The target is an antibiotic biosynthesis monooxygenase family protein from an unclassified Streptomyces, possibly a single domain of it.

Target sequence: MIELADVDETSPYPKQLLEETGPVVLVNTIVAPDGKVAEVLAAWTQDSVYFKRQPGFISAQMHKGVGSSRALMNIAVWESAGHLHAALTSPEFAGAAERYPDGTVAHPHLYERLAVQGVCVG

Starting nanobody, numbered sequentially along the chain: QVQLVETGGGLVQAGGSLRLSCVASGGTLSTYNVGWFRQAPGKERDFVAGINTDGSNTYYQDSVKGRFTISRDNAKNTVYLQMNSLKPEDTAVYYCKAVDADLGALWKGAYVWGRGTLVTVSS

Predicted complex (target, then binder):
């Protein structure tokens, strides 16, 4: 099954999900066990079909690691952390972790778009 | 810390019924979503059914819809799986999983597994 590891241990993902927010960007890097990238992608595809039906889902884009990398990276946009939290805690999603091959590790983290003067818009 | 024990497994003929119980101790189950899972020999653990904290929302895998019913009694700290019209394909070890309703199923430490109960359905 899939296991999660924090990107920033001082701001763990489970605590981020409980914050009152506006729109959030989820960046989730998923590292597959050796030879299992296709199986991880299949499990993520099933998750994505579910997420697309949930309130507050905006978009998702999966990326594959360059070359022979075992990493996949999803960028998803949700209307709020609360919407994503509700999707993750639904009884319908209770079996999600078990769909992934053993040794799969993900690094999810939530972000808000940040405006930096002269560089990027928020 | 919540601990889970499954009971009610056994040997039953095809077409028969069993009721599984998942009893919690060391804490209340009322703040947990609960799922039933099963593992047949040589196979991965599969989701069977899920129920939210107050029982208002349930979900079933297609292969068990109409035959299995998940329910809960929070006063008894217990979640049930009523299994009717059992088939040999339902033979497995059945596990309950309690998932903290605020943290969700994916976070390590937000869930607890039971030890399992064996269900054998003979033809």
């Amino acid at each position: 099954m899939i296991e999660l590891a924090d990107v920033d241990e001082t701001s763990p993902y489970p605590k981020q999900l409980l914050e009152e927010t506006g729109p959030v960007v989820l960046v989730n890097t998923i590292v597959a066990p050796d030879g299992k990238v296709a199986e991880v992608l299949a499990a993520w595809t099933q998750d994505s079909v579910y997420f697309k039906r949930q309130p507050g889902f905006i978009s998702a884009q999966m990326h594959k690691g360059v070359g022979s990398s075992r990493a996949l990276m999803n960028i998803a946009v949700w209307e709020s952390a609360g919407h994503l939290h509700a999707a993750l805690t639904s009884p319908e999603f209770a079996g999600a972790a078990e769909r992934y091959p053993d040794g799969t590790v993900a690094h999810p983290h939530l972000y808000e778009r940040l405006a930096v003067q002269g560089v990027c818009v928020g | 810390q919540v601990q889970l024990v499954e009971t009610g497994g056994g040997l039953v003929q095809a077409g028969g019924s069993l009721r599984l119980s998942c009893v919690a101790s060391g804490g209340t189950l009322s703040t947990y979503n609960v799922g039933w899972f099963r593992q047949a020999p040589g196979k991965e653990r599969d989701f069977v059914a899920g129920i939210n904290t107050d029982g208002s929302n349930t979900y079933y895998q297609d292969s068990v819809k109409g035959r299995f019913t998940i329910s809960r009694d929070n006063a008894k700290n217990t979640v049930y799986l009523q299994m009717n019209s059992l088939k040999p394909e339902d033979t497995a070890v059945y596990y309950c999983k309690a998932v903290d309703a605020d943290l969700g199923a994916l976070w390590k430490g937000a869930y607890v597994w039971g030890r399992g109960t064996l269900v054998t359905v003979s033809s």

Nothing here is measured in the lab: every structure and every effect is a computed prediction.

Relative to the starting design, which is the initial baseline, K108P in the binder's CDR3 is predicted to weaken the interaction. K108 has no persistent target contact, and the mutant cannot be placed reliably on the target. Proline restricts the backbone and may disturb the loop in this setting, but the contacts do not establish a cause. The swap is dropped.

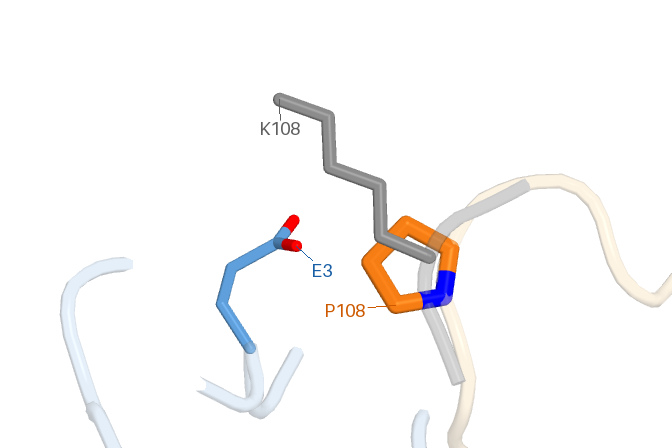
K108P beside target E3, with the old side chain in gray, the new one in orange and target residues in blue. Dashes in these pictures mark polar contacts in a single prediction; only those that persist from model to model count as bonds in the text.

The CDR2 swap T58I is predicted to strengthen binding. Neither threonine nor isoleucine holds a target contact here, but the neighboring binder residue N57 now rests against target P91. The benefit is therefore probably indirect, perhaps a small repositioning of CDR2. I58 enters the baseline.

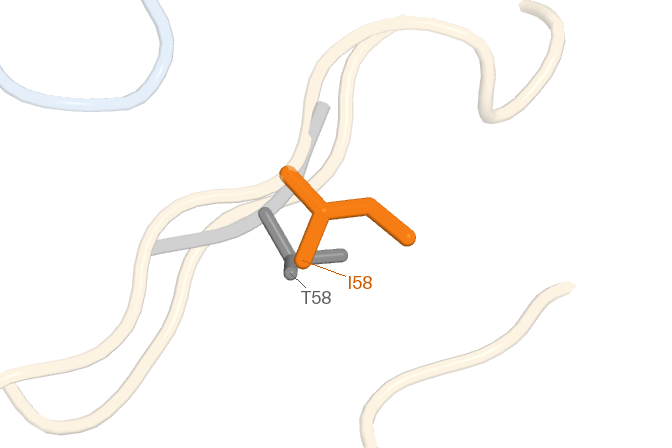
T58I, with no target residue near enough to be drawn.

For Y111F in CDR3, predicted binding is steady. Both rings lie against target M1, which suggests that the tyrosine hydroxyl adds little. The baseline keeps Y111.

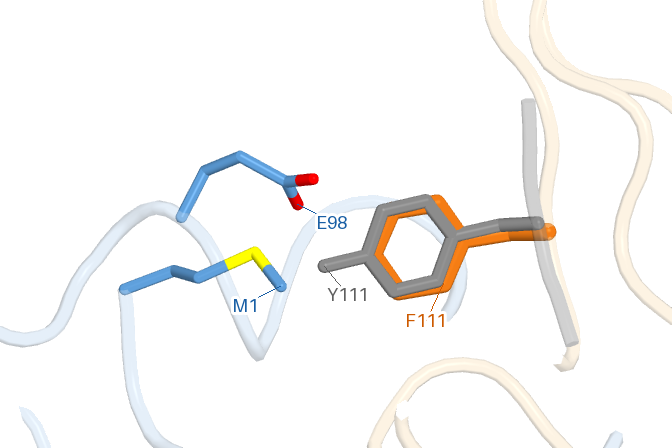
Y111F with target M1 and E98.

Relative to the baseline, W107Y in CDR3 makes the modelled interaction neither stronger nor weaker. Tryptophan touches target L4, D6, Y13 and P14, whereas tyrosine reaches only L4 and P14. The extra reach of the larger ring appears dispensable. The swap is not kept.

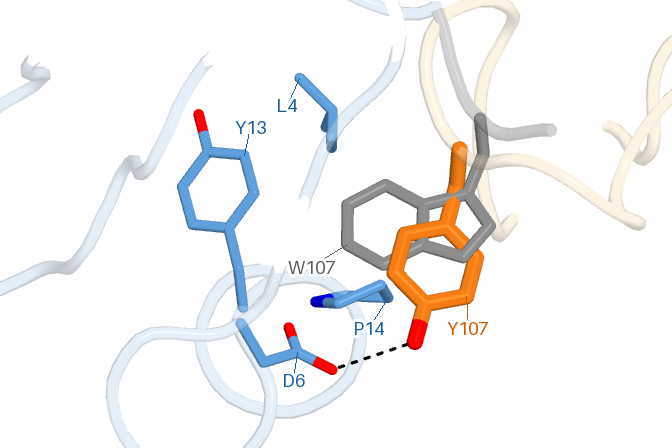
W107Y with target L4, D6, Y13 and P14.

A105P, also in CDR3, strengthens predicted binding. Alanine contacts only target A94, while proline covers both A94 and F93 on the same helix. Its ring plausibly supplies more nonpolar surface and may also stiffen the loop in a suitable shape. P105 is carried forward.

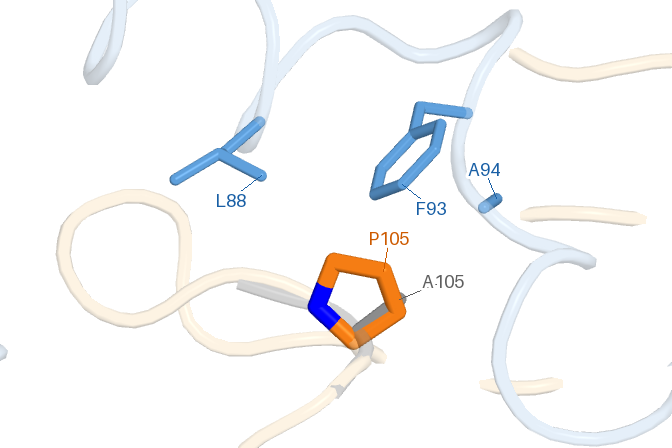
A105P with target L88, F93 and A94.

For N57D in CDR2, computed binding holds level. Aspartate is close to asparagine in shape and sits against target P91 just as asparagine does, so the new negative charge brings no evident gain or cost. The baseline is unchanged.

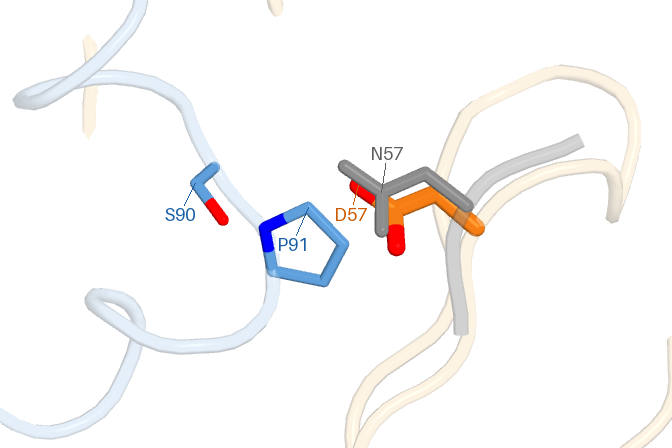
N57D with target S90 and P91.

Compared with the baseline, I51L in CDR2 is expected to make the interaction weaker. Either side chain only grazes target P91, yet binder W107, in another loop, loses its contact with target D6. The altered branching may shift the nanobody's internal packing, though the local contacts do not explain the decline. I51 stays.

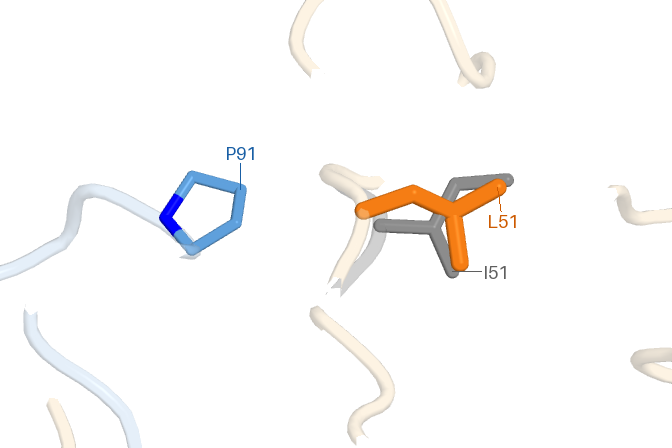
I51L with target P91.

The CDR3 swap W107V is predicted to strengthen binding. Tryptophan lies against target L4, D6 and P14, while valine merely brushes P14, so contacts alone do not account for the gain. Together with the neutral tyrosine mutant, this suggests that the site needs no large ring, and that a compact, branched residue may let the loop settle better. V107 joins the baseline.

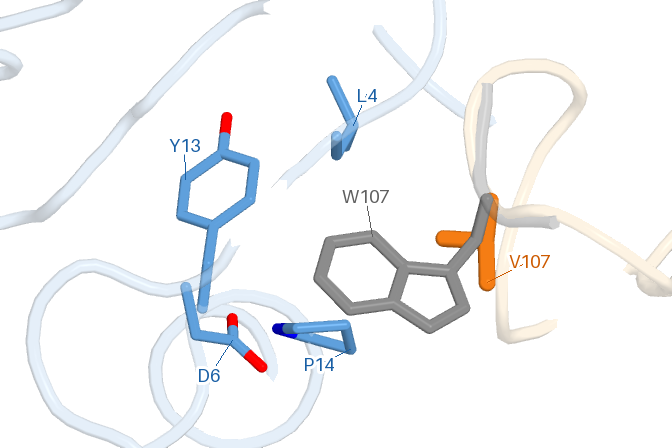
W107V with target L4, D6, Y13 and P14.

For the CDR3 mutant D102I/L106F/Y111V, predicted binding is about the same. I102 retains the backbone hydrogen bond that aspartate makes to target H85 and adds a nonpolar contact with target L18. F106 keeps leucine's contacts with target L4, F93, A96 and A97 and extends to I2 and L88. However, V111 gives up the contact with target M1, and binder P105 loses target A94. Gains and losses may cancel, but the swaps cannot be judged separately. None is kept.

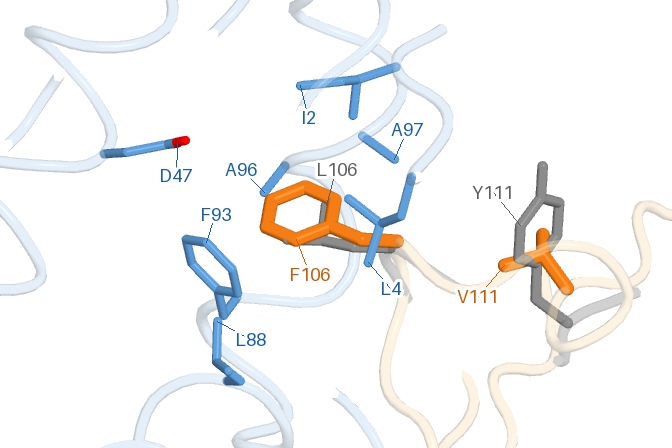
L106F/Y111V with target I2, L4, D47, L88, F93, A96 and A97.

Relative to the baseline, N33E/G50F/A101S, with one swap in each CDR, makes the predicted interaction much weaker. In the baseline, binder N33 donates a hydrogen bond to the backbone of target T89, while binder G50 and A101 lie at the fringes of target P91 and T89, respectively. The mutant has no reliable binding pose. Glutamate cannot donate that hydrogen bond, and phenylalanine may crowd the space left by glycine, but no single swap can be blamed. All are discarded.

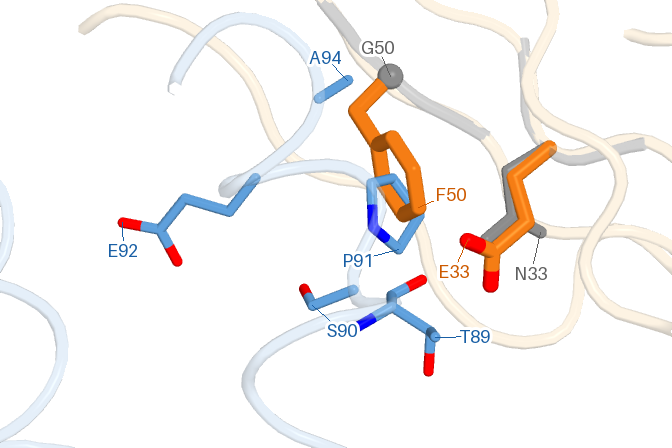
N33E/G50F laid onto the earlier design's pose, with target T89, S90, P91, E92 and A94.

L106I in CDR3 weakens modelled binding. Leucine sits in a nonpolar patch formed by target L4, F93, A96 and A97. Isoleucine picks up target I2 but loses A96. The two side chains are equal in size, so shape probably matters here, with branching next to the backbone fitting less well. L106 is retained.

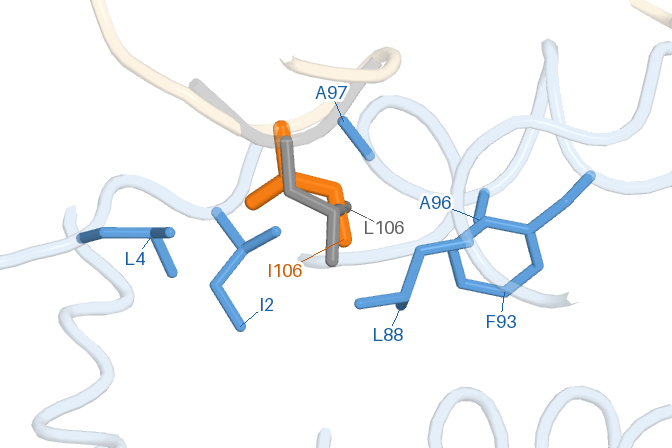
L106I with target I2, L4, L88, F93, A96 and A97.

For Y111L in CDR3, predicted binding is far lower. Tyrosine rests on target M1, and with leucine the complex has no dependable pose. Since phenylalanine is tolerated, a ring may help support this contact or the loop itself. It is not a strict requirement, however, because valine appears here in the neutral D102I/L106F/Y111V mutant. The baseline keeps Y111.

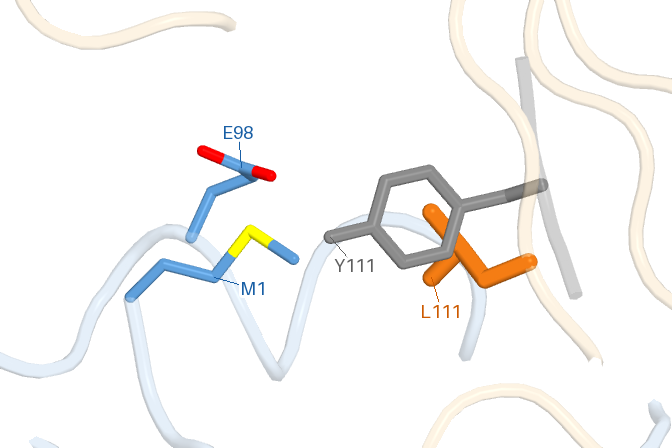
Y111L with target M1 and E98.

Against the baseline, N33I in CDR1 is predicted to make the interaction stronger. The hydrogen bond to the backbone of target T89 gives way to packing against T89 and P91. Binder F47 also gains a contact with target E92, and binder Y59 with P91. Nonpolar cover over the start of this helix appears to be worth more than the hydrogen bond. I33 is adopted.

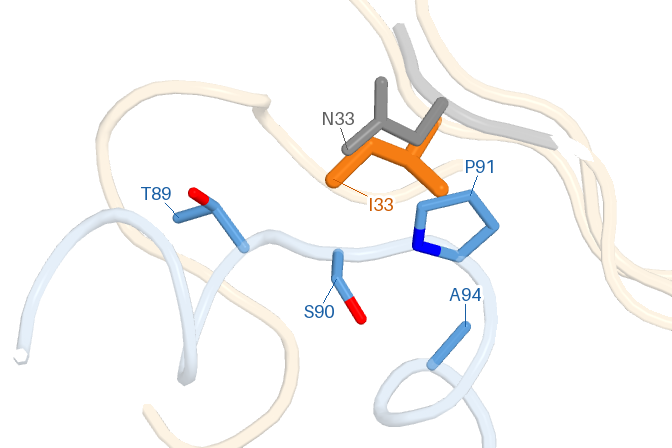
N33I with target T89, S90, P91 and A94.

N57D/D102I/K108P, spanning CDR2 and CDR3, strengthens predicted binding. D57 stays against target P91, and I102 again adds target L18 while preserving the backbone hydrogen bond to target H85. Position 108 remains peripheral, skimming target L4 instead of E3. Elsewhere, binder F37 gains target E98 and binder V107 settles onto target P14. Binder Y59 and L106 lose target P91 and A96, respectively, and binder K97 loses a hydrogen bond to the backbone of target A94.

The L18 contact is a plausible contributor, but no mutant isolates D102I. On earlier baselines, N57D alone is neutral and K108P alone is unfavorable, so a swap's effect appears to depend on the surrounding sequence. All three are carried forward.

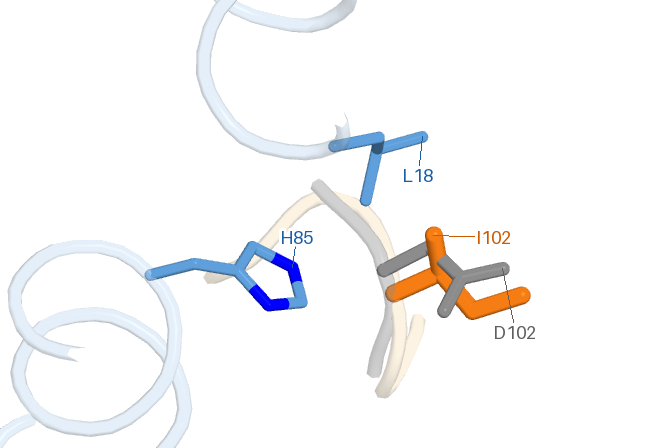
D102I with target L18 and H85.

For L106Y in CDR3, computed binding is lower. Tyrosine keeps leucine's contacts with target L4, F93 and A97 and adds I2 and A96. It also forms a hydrogen bond to target D47 and a backbone-to-backbone one with L4. Binder P108 gains target E3, but binder F47 loses target A94 and binder V107 loses target P14. Fitting a larger, polar ring into this nonpolar patch may displace other parts of the interface, outweighing the new bonds. L106 stays.

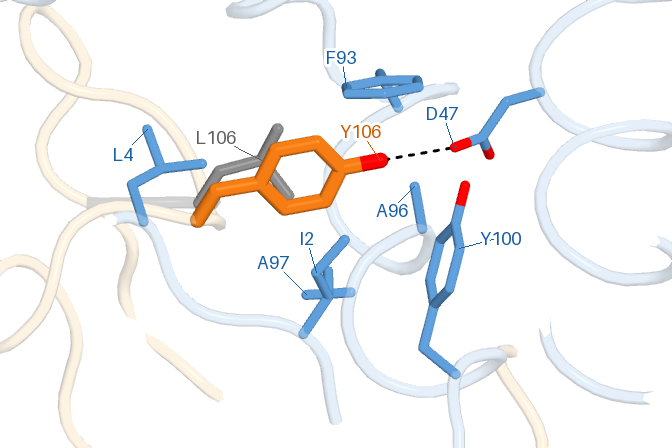
L106Y with target I2, L4, D47, F93, A96, A97 and Y100.

The best design carries N33I/N57D/T58I/D102I/A105P/W107V/K108P. It is predicted to bind far better than the starting nanobody, and its interface is modelled with confidence.

Its sequence is: QVQLVETGGGLVQAGGSLRLSCVASGGTLSTYIVGWFRQAPGKERDFVAGINTDGSDIYYQDSVKGRFTISRDNAKNTVYLQMNSLKPEDTAVYYCKAVDAILGPLVPGAYVWGRGTLVTVSS

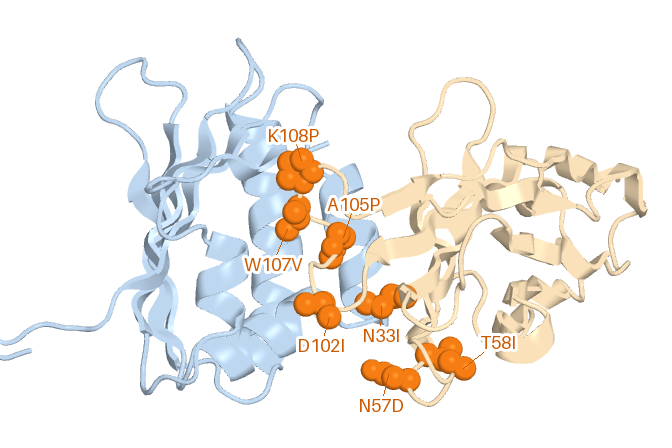
The final complex, with the target in pale blue, the binder in pale orange and the side chains that differ from the start as orange spheres.

The predictions favor a binder that covers the target's surface from T89 to E98 with close-fitting, largely nonpolar side chains. Binder I33 caps target T89 and P91, with binder N52 and D57 also against P91 and binder Y59 against target E92. The framework residues F37, F47 and W113 line the same target helix, and binder K97 supplies a positive charge for a salt bridge with target E98. Isoleucine is favored at binder position 58, apparently for indirect reasons.

In CDR3, the predictions favor proline at 105 against target F93 and A94, leucine at 106 among target L4, F93 and A97, a compact valine at 107 beside target P14, and tyrosine or phenylalanine at 111 against target M1. Isoleucine at 102 reaches target L18 and preserves the backbone bond to H85, although both it and proline at 108 are favored only as part of a combination.

The binder swaps to avoid, according to the predictions, are isoleucine or tyrosine at 106, leucine at 51 or 111, and the N33E/G50F/A101S combination. Overall, they favor a good fit to this surface over added bulk or extra hydrogen bonds.